Designing an antibody Fv against a Microbacterium DUF3263 protein

How do you grip a mostly helical surface where small alanines and exposed hydrophobic side chains lie among glutamates and arginines? A binder must cover the nonpolar patches without stranding the charges beside them. That was the problem posed by this DUF3263 domain-containing protein from Microbacterium. All structures and binding effects here were computed, and none was measured.

Target: MSPAELLAFEAANPGWSSNKEMRIRRELQVTPPRYLQLLLRAADSTEGMLADPITARLVRSPGRRARVAAQR

Starting Fv: VH: EVQLVQSGAEVKKPGESLKISCKGSGYTFEYYLMHWVRQAPGQRLEWMGSILAEFGLTAYNQKFKDRFVFSLDTSVSTAYLQISSLKAEDTAVYYCARTETTWLLYWGQGTTVTVSS VL: DIQMTQSPSSVSASVGDRVTITCSASQGFRYKFNWYQQKPGKAPKLLIYHGSTLQSGVPSRFSGSGSGTDFTLTISSLQPEDFATYYCQYLSGTQWTFGGGTKLEIK

The two are predicted to dock like this:
Amino acid sequence: MSPAELLAFEAANPGWSSNKEMRIRRELQVTPPRYLQLLLRAADSTEGMLADPITARLVRSPGRRARVAAQR
Amino acid sequence: EVQLVQSGAEVKKPGESLKISCKGSGYTFEYYLMHWVRQAPGQRLEWMGSILAEFGLTAYNQKFKDRFVFSLDTSVSTAYLQISSLKAEDTAVYYCARTETTWLLYWGQGTTVTVSS
Amino acid sequence: DIQMTQSPSSVSASVGDRVTITCSASQGFRYKFNWYQQKPGKAPKLLIYHGSTLQSGVPSRFSGSGSGTDFTLTISSLQPEDFATYYCQYLSGTQWTFGGGTKLEIK
Repeated sequence: MSPAELLAFEAANPGWSSNKEMRIRRELQVTPPRYLQLLLRAADSTEGMLADPITARLVRSPGRRARVAAQR
Repeated sequence: EVQLVQSGAEVKKPGESLKISCKGSGYTFEYYLMHWVRQAPGQRLEWMGSILAEFGLTAYNQKFKDRFVFSLDTSVSTAYLQISSLKAEDTAVYYCARTETTWLLYWGQGTTVTVSS
Repeated sequence: DIQMTQSPSSVSASVGDRVTITCSASQGFRYKFNWYQQKPGKAPKLLIYHGSTLQSGVPSRFSGSGSGTDFTLTISSLQPEDFATYYCQYLSGTQWTFGGGTKLEIK
């Protein structure tokens, strides 16, 4: 999964729900905890910022970082 | 409301330089990518590159990496495209555009540049 | 580099016709795929993003679909204001690539 793909999926599927978790497994073929780890890395990357700086900025917010850290 | 207002039309001779401006309003300028898109007469849209003020990042289409320079002045919420050593093939309309996540939602009106000998 | 092929390059049609425009990319992820409309002398206007989502204010006669690397813009019943040039666009990494365009002309 590239940073641009992860951020594009997040932009299209904001928030968190069991339906989003099902789409993560089906469409991206990763677990929801793995998705969150990859998403945080994408949001901190140059490629991610040059693809979707707004979604990257939202993902880097303190609440989102705490959620990802808790799932590790 | 988000607006992008570009500088006026330019008529130039080969070998000269120019600098096109794109002033953004109605949003936090430094948080959004600004893109430059070229369209020669009767031709397709060509993505030239993008610039992000927040982290001082740029991306160029390799075709435009030589004579084309993107810059910003965040104090006046303005992006710039500088073109040096102008050639006849630089005759085009140049657009600035701002992303909304991964699509180009807001566009400037375009700046017509004519380069003729 | 993403290679994109948009077809047809032009189409002649009448008001009320159904028109289909296709765009093929060497890589495909629908969330990075967009459609734009451009009228002469005007900046492009976003029609569809994420492959199939209509932008606010775009008439429902416009629709987008796609699977894998092939994406389609359909206009179900042409109106006089729809005669324009249409562009697909894909985001690969940090590179934003436009298709070659489709000029939709009145018959």

Numbering runs sequentially along each chain. Binder residues carry a VH or VL label, and all others belong to the target.

1. The first round made VL W96R, replacing a tryptophan that only grazed target Leu50 and Ala51. It was predicted to improve binding and became the working design. The arginine hydrogen-bonded to the backbone of both residues, though the gain may have come simply from removing a bulky, poorly engaged ring.

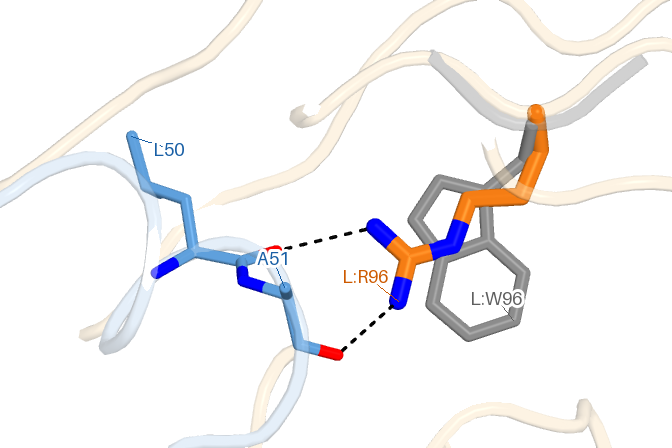
VL W96R beside target Leu50 and Ala51, with the old side chain gray, the new one orange and target residues blue. Dashes in these pictures mark polar contacts in a single prediction; the text goes by what most predictions agree on, which may be fewer bonds.

2. VL Y31R replaced a tyrosine that lay against Ala8, Phe9 and Ala12 and hydrogen-bonded to Arg23 and Glu27. The variant scored below the working design and was dropped. Arginine found no lasting partner, and VL Phe29 lost Leu28. The tyrosine probably suited this spot by offering a ring to the nonpolar patch and a hydroxyl to the charges.

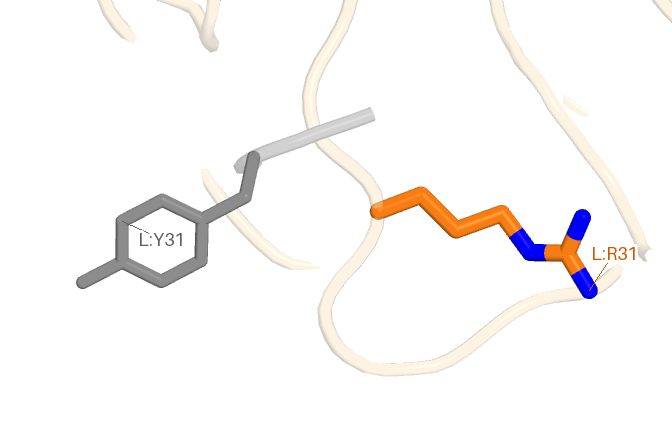
VL Y31R, with the old binder laid onto the new pose and no target residue near enough to draw.

3. VH E100I changed a glutamate at the fringe of Ile54. The predicted effect was negative, so glutamate stayed. Isoleucine merely brushed Asp52 and Ile54, while VH Glu54 stopped packing against Arg57. A hydrophobic group with so little to bury may have been unfavorable, but the contacts explain little.

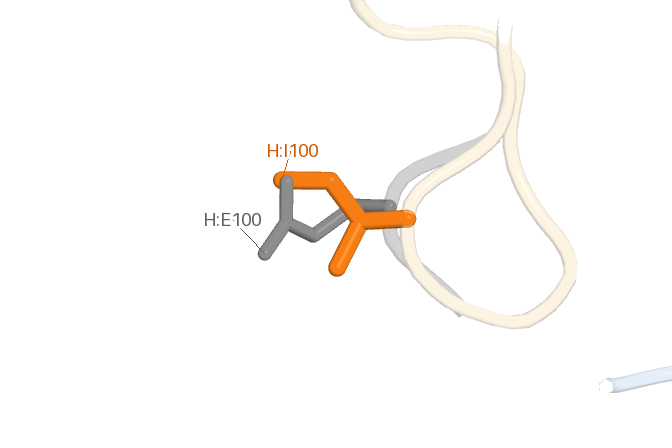
VH E100I, with no target residue close enough to show.

4. This round combined VH E54R, VL F29M and VL L91I. The glutamate had formed a salt bridge with Arg57, the phenylalanine had touched Glu5, Phe9 and Leu28, and the leucine had met Ala4 and Ala51. The set was predicted to impair binding greatly and was discarded. No reliable pose emerged. Placing arginine opposite Arg57 is a plausible cause, although it was not tested alone.

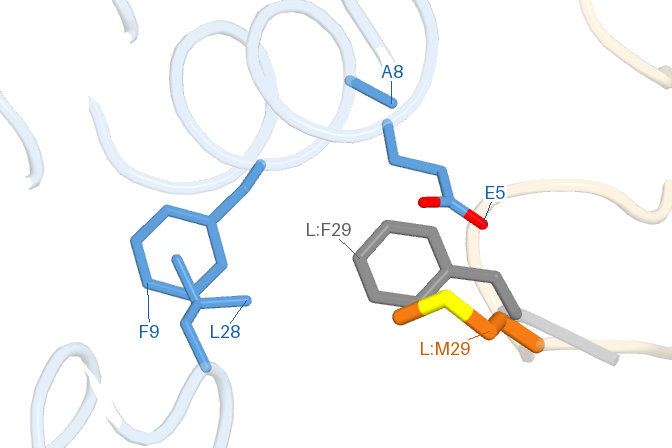
VL F29M with target Glu5, Ala8, Phe9 and Leu28.

5. VH T101S, VL K32F and VL G93S came together. The threonine had rested on Ala11 and Asp52, the lysine had packed on Ala4 and formed a salt bridge with Glu5, and the glycine had skimmed Ala4, Glu47 and Ala51. The trio scored above the working design, and all three were kept. VH Ser101 hydrogen-bonded to Asp52, VL Phe32 covered Ala4, Glu5 and Ala8, and VL Ser93 met Glu47. VH Thr99 also reached Pro53. Together these apparently outweighed the lost salt bridge, but the credit cannot be divided.

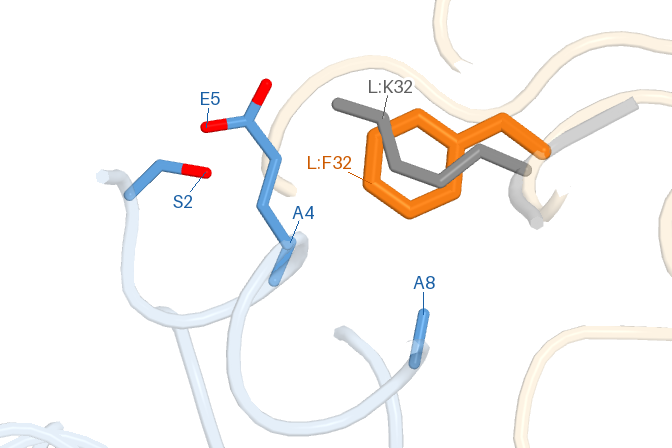
VL K32F with target Ser2, Ala4, Glu5 and Ala8.

6. Next were VH L33I, VH L57G and VL L91H. VH Leu33 had contacted Leu50 and Pro53, VH Leu57 had spanned Thr46, Met49 and Leu50, and VL Leu91 had just reached Ala51. Their predicted effect was negative, and none was retained. Isoleucine preserved its contacts, but glycine hardly touched Leu50 and histidine had no stable partner. VH Leu52 also lost Met49, so thinner hydrophobic coverage may have been responsible.

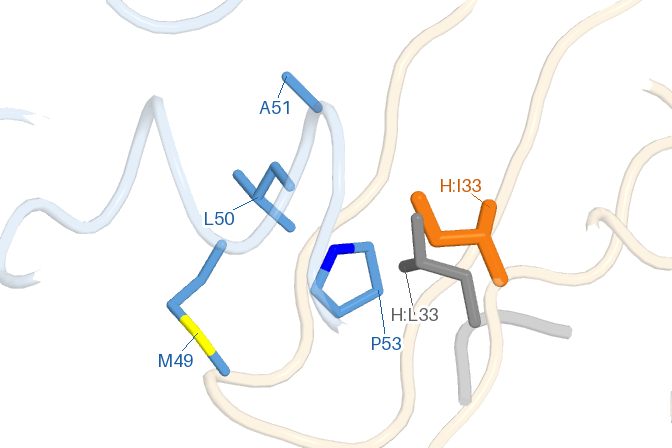
VH L33I with target Met49, Leu50, Ala51 and Pro53.

7. VH L57Q, VL Y31F and VL R96I altered three contact points: the leucine on Thr46, Met49 and Leu50, the tyrosine bonded to Arg23 and Glu27, and the arginine bonded to the Leu50 and Ala51 backbone. The variant scored far below the working design and was rejected. Its pose was too uncertain to read. Losing the hydroxyl or making the leucine's position polar could each have contributed.

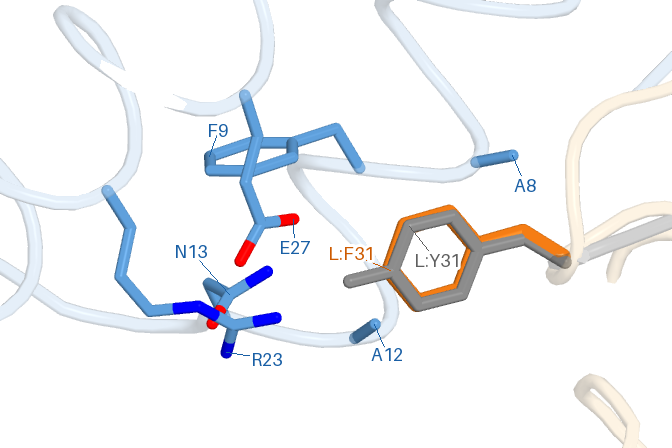
VL Y31F with target Ala8, Phe9, Ala12, Asn13, Arg23 and Glu27.

8. This round made VH L57V, VH A59F and VL F29R. The leucine had covered Thr46, Met49 and Leu50, the alanine had touched Leu50, and the phenylalanine had leaned on Glu5. Binding was predicted to be greatly impaired, so the working design stood. Valine no longer reached Met49, the new ring still met only Leu50, and VL Tyr31 lost its bond to Glu27. New salt bridges, from VL Arg29 to Glu5 and VH Glu54 to Arg60, apparently could not compensate.

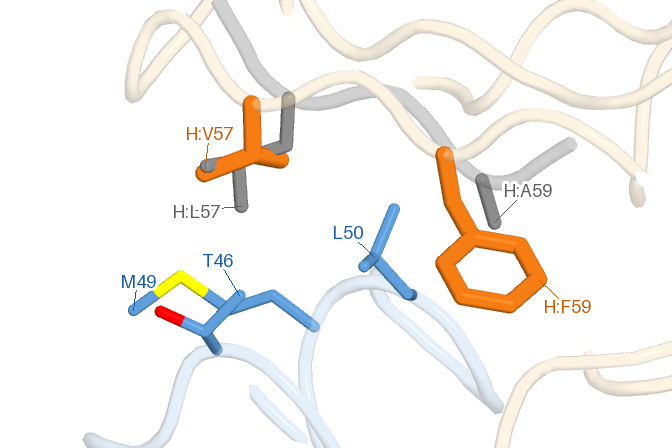
VH L57V and VH A59F with target Thr46, Met49 and Leu50.

9. VH S50D changed a serine in marginal contact with Leu50. The predicted effect was strongly negative, and serine stayed. No dependable pose was found. A carboxylate confined beside a hydrophobic patch would probably have lost its water without gaining a partner.

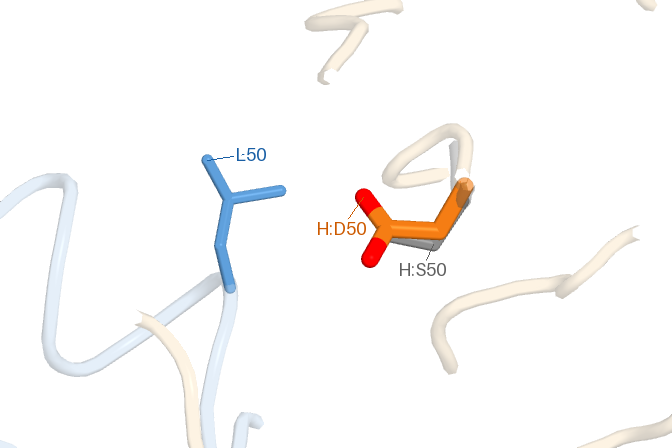
VH S50D, laid onto the earlier design's pose, with target Leu50.

10. VH E100Q replaced a glutamate that now had no persistent target contact. It scored about level with the working design and was not adopted. Glutamine only brushed Ile54. Taken with round 3, this suggests that polarity mattered more here than charge.

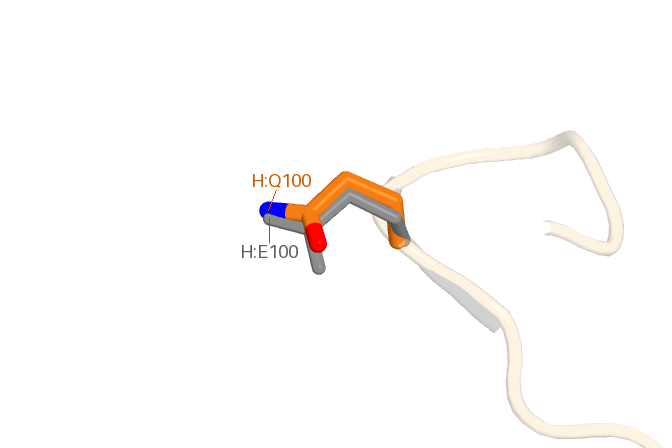
VH E100Q, with no target residue within drawing range.

11. VL F32L exchanged the ring lying over Ala4, Glu5 and Ala8. This substitution was predicted to improve binding and was carried forward. Leucine held the same three residues, while VL Leu91 gained packing on Ala4 and Ala51. The smaller side chain probably let its neighbor settle against these alanines.

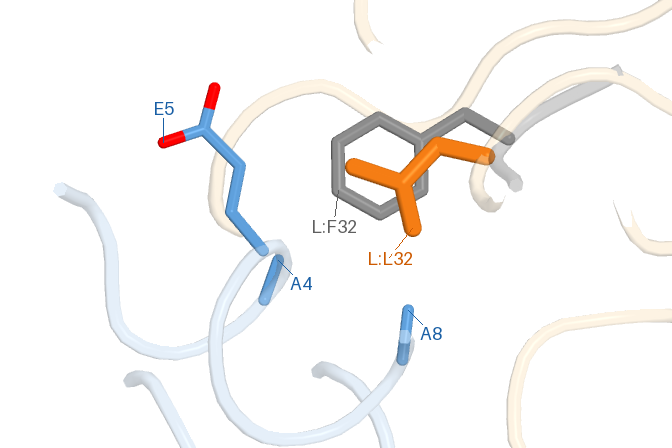
VL F32L with target Ala4, Glu5 and Ala8.

12. VL T94H replaced a threonine resting on Glu47 and Leu50. The predicted effect was neutral, and threonine remained. Histidine kept both contacts and added a hydrogen bond to Glu47, but VL Ser93 lost its packing there and VH Thr99 left Pro53. The changes may have canceled out.

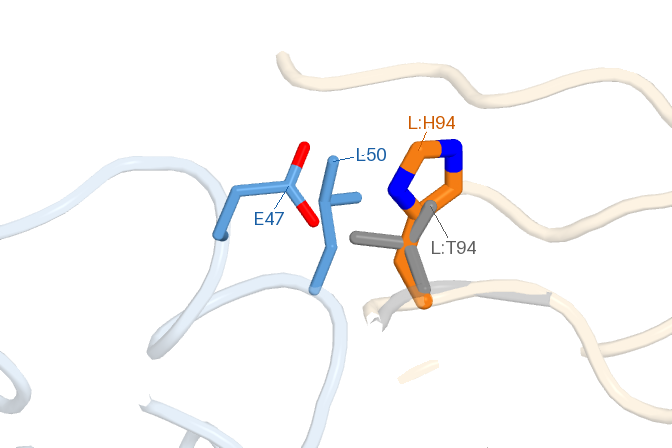
VL T94H with target Glu47 and Leu50.

13. VH A59G removed a methyl group that touched Leu50. Predicted binding was essentially unchanged, and alanine was retained. Glycine made only faint contact, which suggests the methyl added little to a leucine already well surrounded.

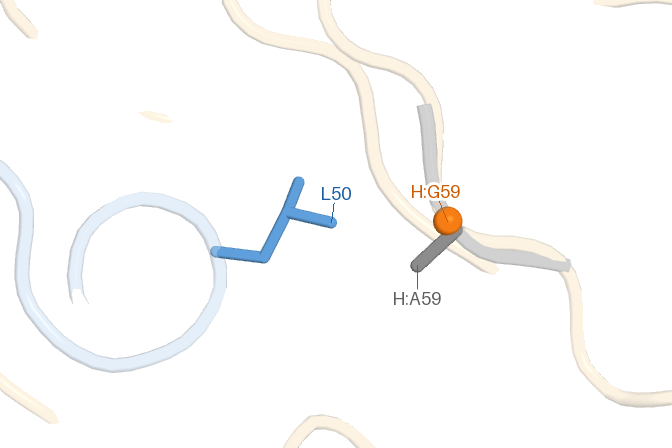
VH A59G with target Leu50.

14. VH F55Y, VH T102Y and VL L91W enlarged three side chains. The phenylalanine had packed on Met49 and Arg60, the threonine on Asp52, and the leucine on Ala4 and Ala51. The combination scored far below the working design and was set aside. VH Tyr55 hydrogen-bonded to Arg60, and VH Tyr102 to Asp52 and the backbone of Ala4 and Ala8. However, VL Trp91 scarcely reached Ala51, and contacts elsewhere with Ala11, Met49 and Pro53 disappeared. The added bulk may have disturbed the overall fit.

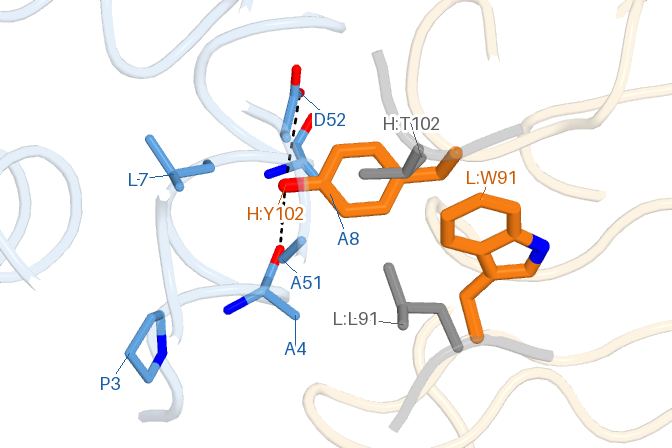
VH T102Y and VL L91W with target Pro3, Ala4, Leu7, Ala8, Ala51 and Asp52.

15. VL R96T replaced the arginine bonded to the backbone of Leu50 and Ala51. The two designs scored about the same, and arginine stayed. Threonine made no consistent target contact, so those bonds seem to have been dispensable. Round 1 may therefore have owed more to losing tryptophan than to gaining arginine.

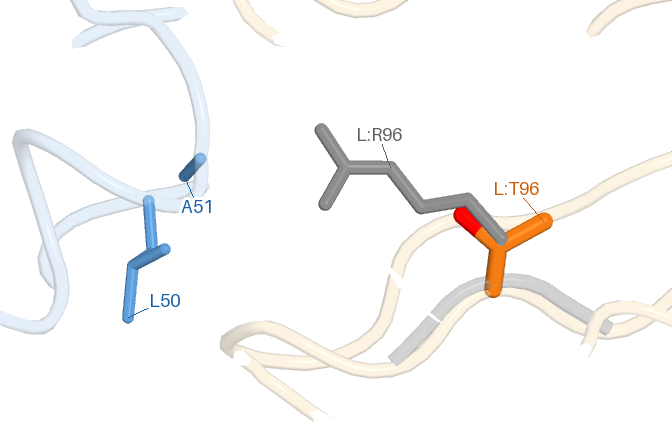
VL R96T with target Leu50 and Ala51.

16. This round joined VH T99I, VH S101R and VL L32F. The threonine had touched Pro53, the serine had hydrogen-bonded to Asp52, and the leucine had covered Ala4, Glu5 and Ala8. The predicted effect was strongly negative, and the set was dropped. Isoleucine and phenylalanine kept those contacts, while arginine packed on Asp52 and Ile54 and bonded to Thr55 instead. VL Leu91 lost both alanines, consistent with round 11, though the other substitutions may have added to the damage.

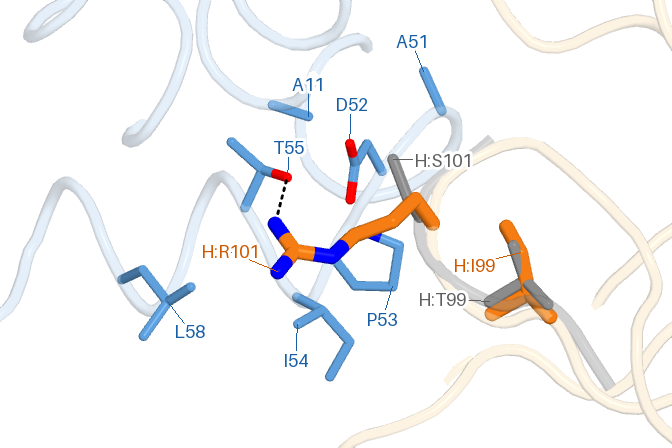
VH S101R and VH T99I with target Ala11, Ala51, Asp52, Pro53, Ile54, Thr55 and Leu58.

17. VH Y31D, VH T58D and VL S93D introduced three aspartates. The tyrosine had packed against and hydrogen-bonded to Arg57, the threonine had grazed Leu50, and the serine had done both packing and hydrogen bonding at Glu47. The net predicted effect was negligible, and none was kept. VH Asp31 still held Arg57, with a backbone hydrogen bond, while the other two barely engaged. A new salt bridge from VH Glu54 to Arg60 may have offset the weakened contact with Glu47.

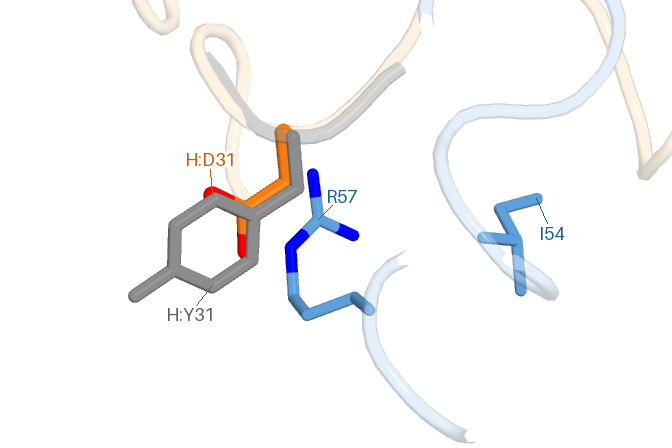
VH Y31D with target Ile54 and Arg57.

The best design was the one from round 11, carrying VH T101S and VL K32L, G93S and W96R relative to the start. It scored far above the starting Fv, and its interface was modelled with confidence.

Final Fv: VH: EVQLVQSGAEVKKPGESLKISCKGSGYTFEYYLMHWVRQAPGQRLEWMGSILAEFGLTAYNQKFKDRFVFSLDTSVSTAYLQISSLKAEDTAVYYCARTESTWLLYWGQGTTVTVSS VL: DIQMTQSPSSVSASVGDRVTITCSASQGFRYLFNWYQQKPGKAPKLLIYHGSTLQSGVPSRFSGSGSGTDFTLTISSLQPEDFATYYCQYLSSTQRTFGGGTKLEIK

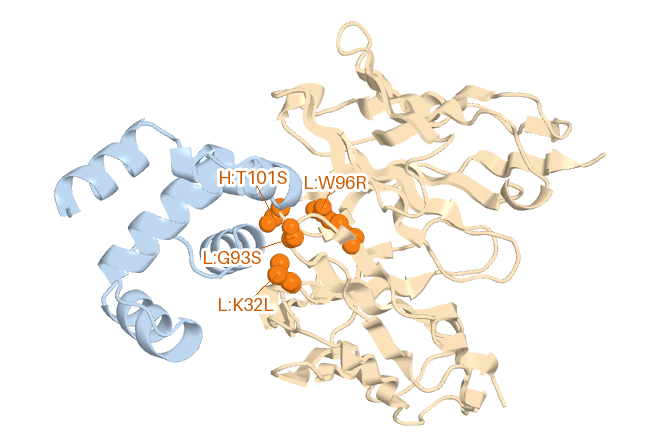
The final complex, with the target pale blue, the binder pale orange and side chains that differ from the start as orange spheres.

For this target, the predictions favor hydrophobic coverage of Met49, Leu50 and Pro53, supplied by VH Leu33, Leu52, Phe55 and Leu57. They favor moderately sized aliphatic side chains at VL 32 and 91 over Ala4, Ala8 and Ala51, and tyrosine at VL 31 to join nonpolar packing with bonds to Arg23 and Glu27. The preferred design also paired VH Glu54 with Arg57 and small hydroxyl side chains at VH 101 and VL 93 with Asp52 and Glu47, although those roles were never isolated. VH 59 and VL 94 allowed some latitude, and VL 96 accepted arginine or threonine.

The predictions argue against aspartate at VH 50, isoleucine at VH 100, arginine at VL 31 and tryptophan at VL 96. Evidence from combined substitutions also cautions against shortening VH Leu57, reversing the charge at VH 54 or crowding the alanines with large rings. Extra hydrogen bonds and salt bridges did not reliably improve predicted binding when existing contacts suffered.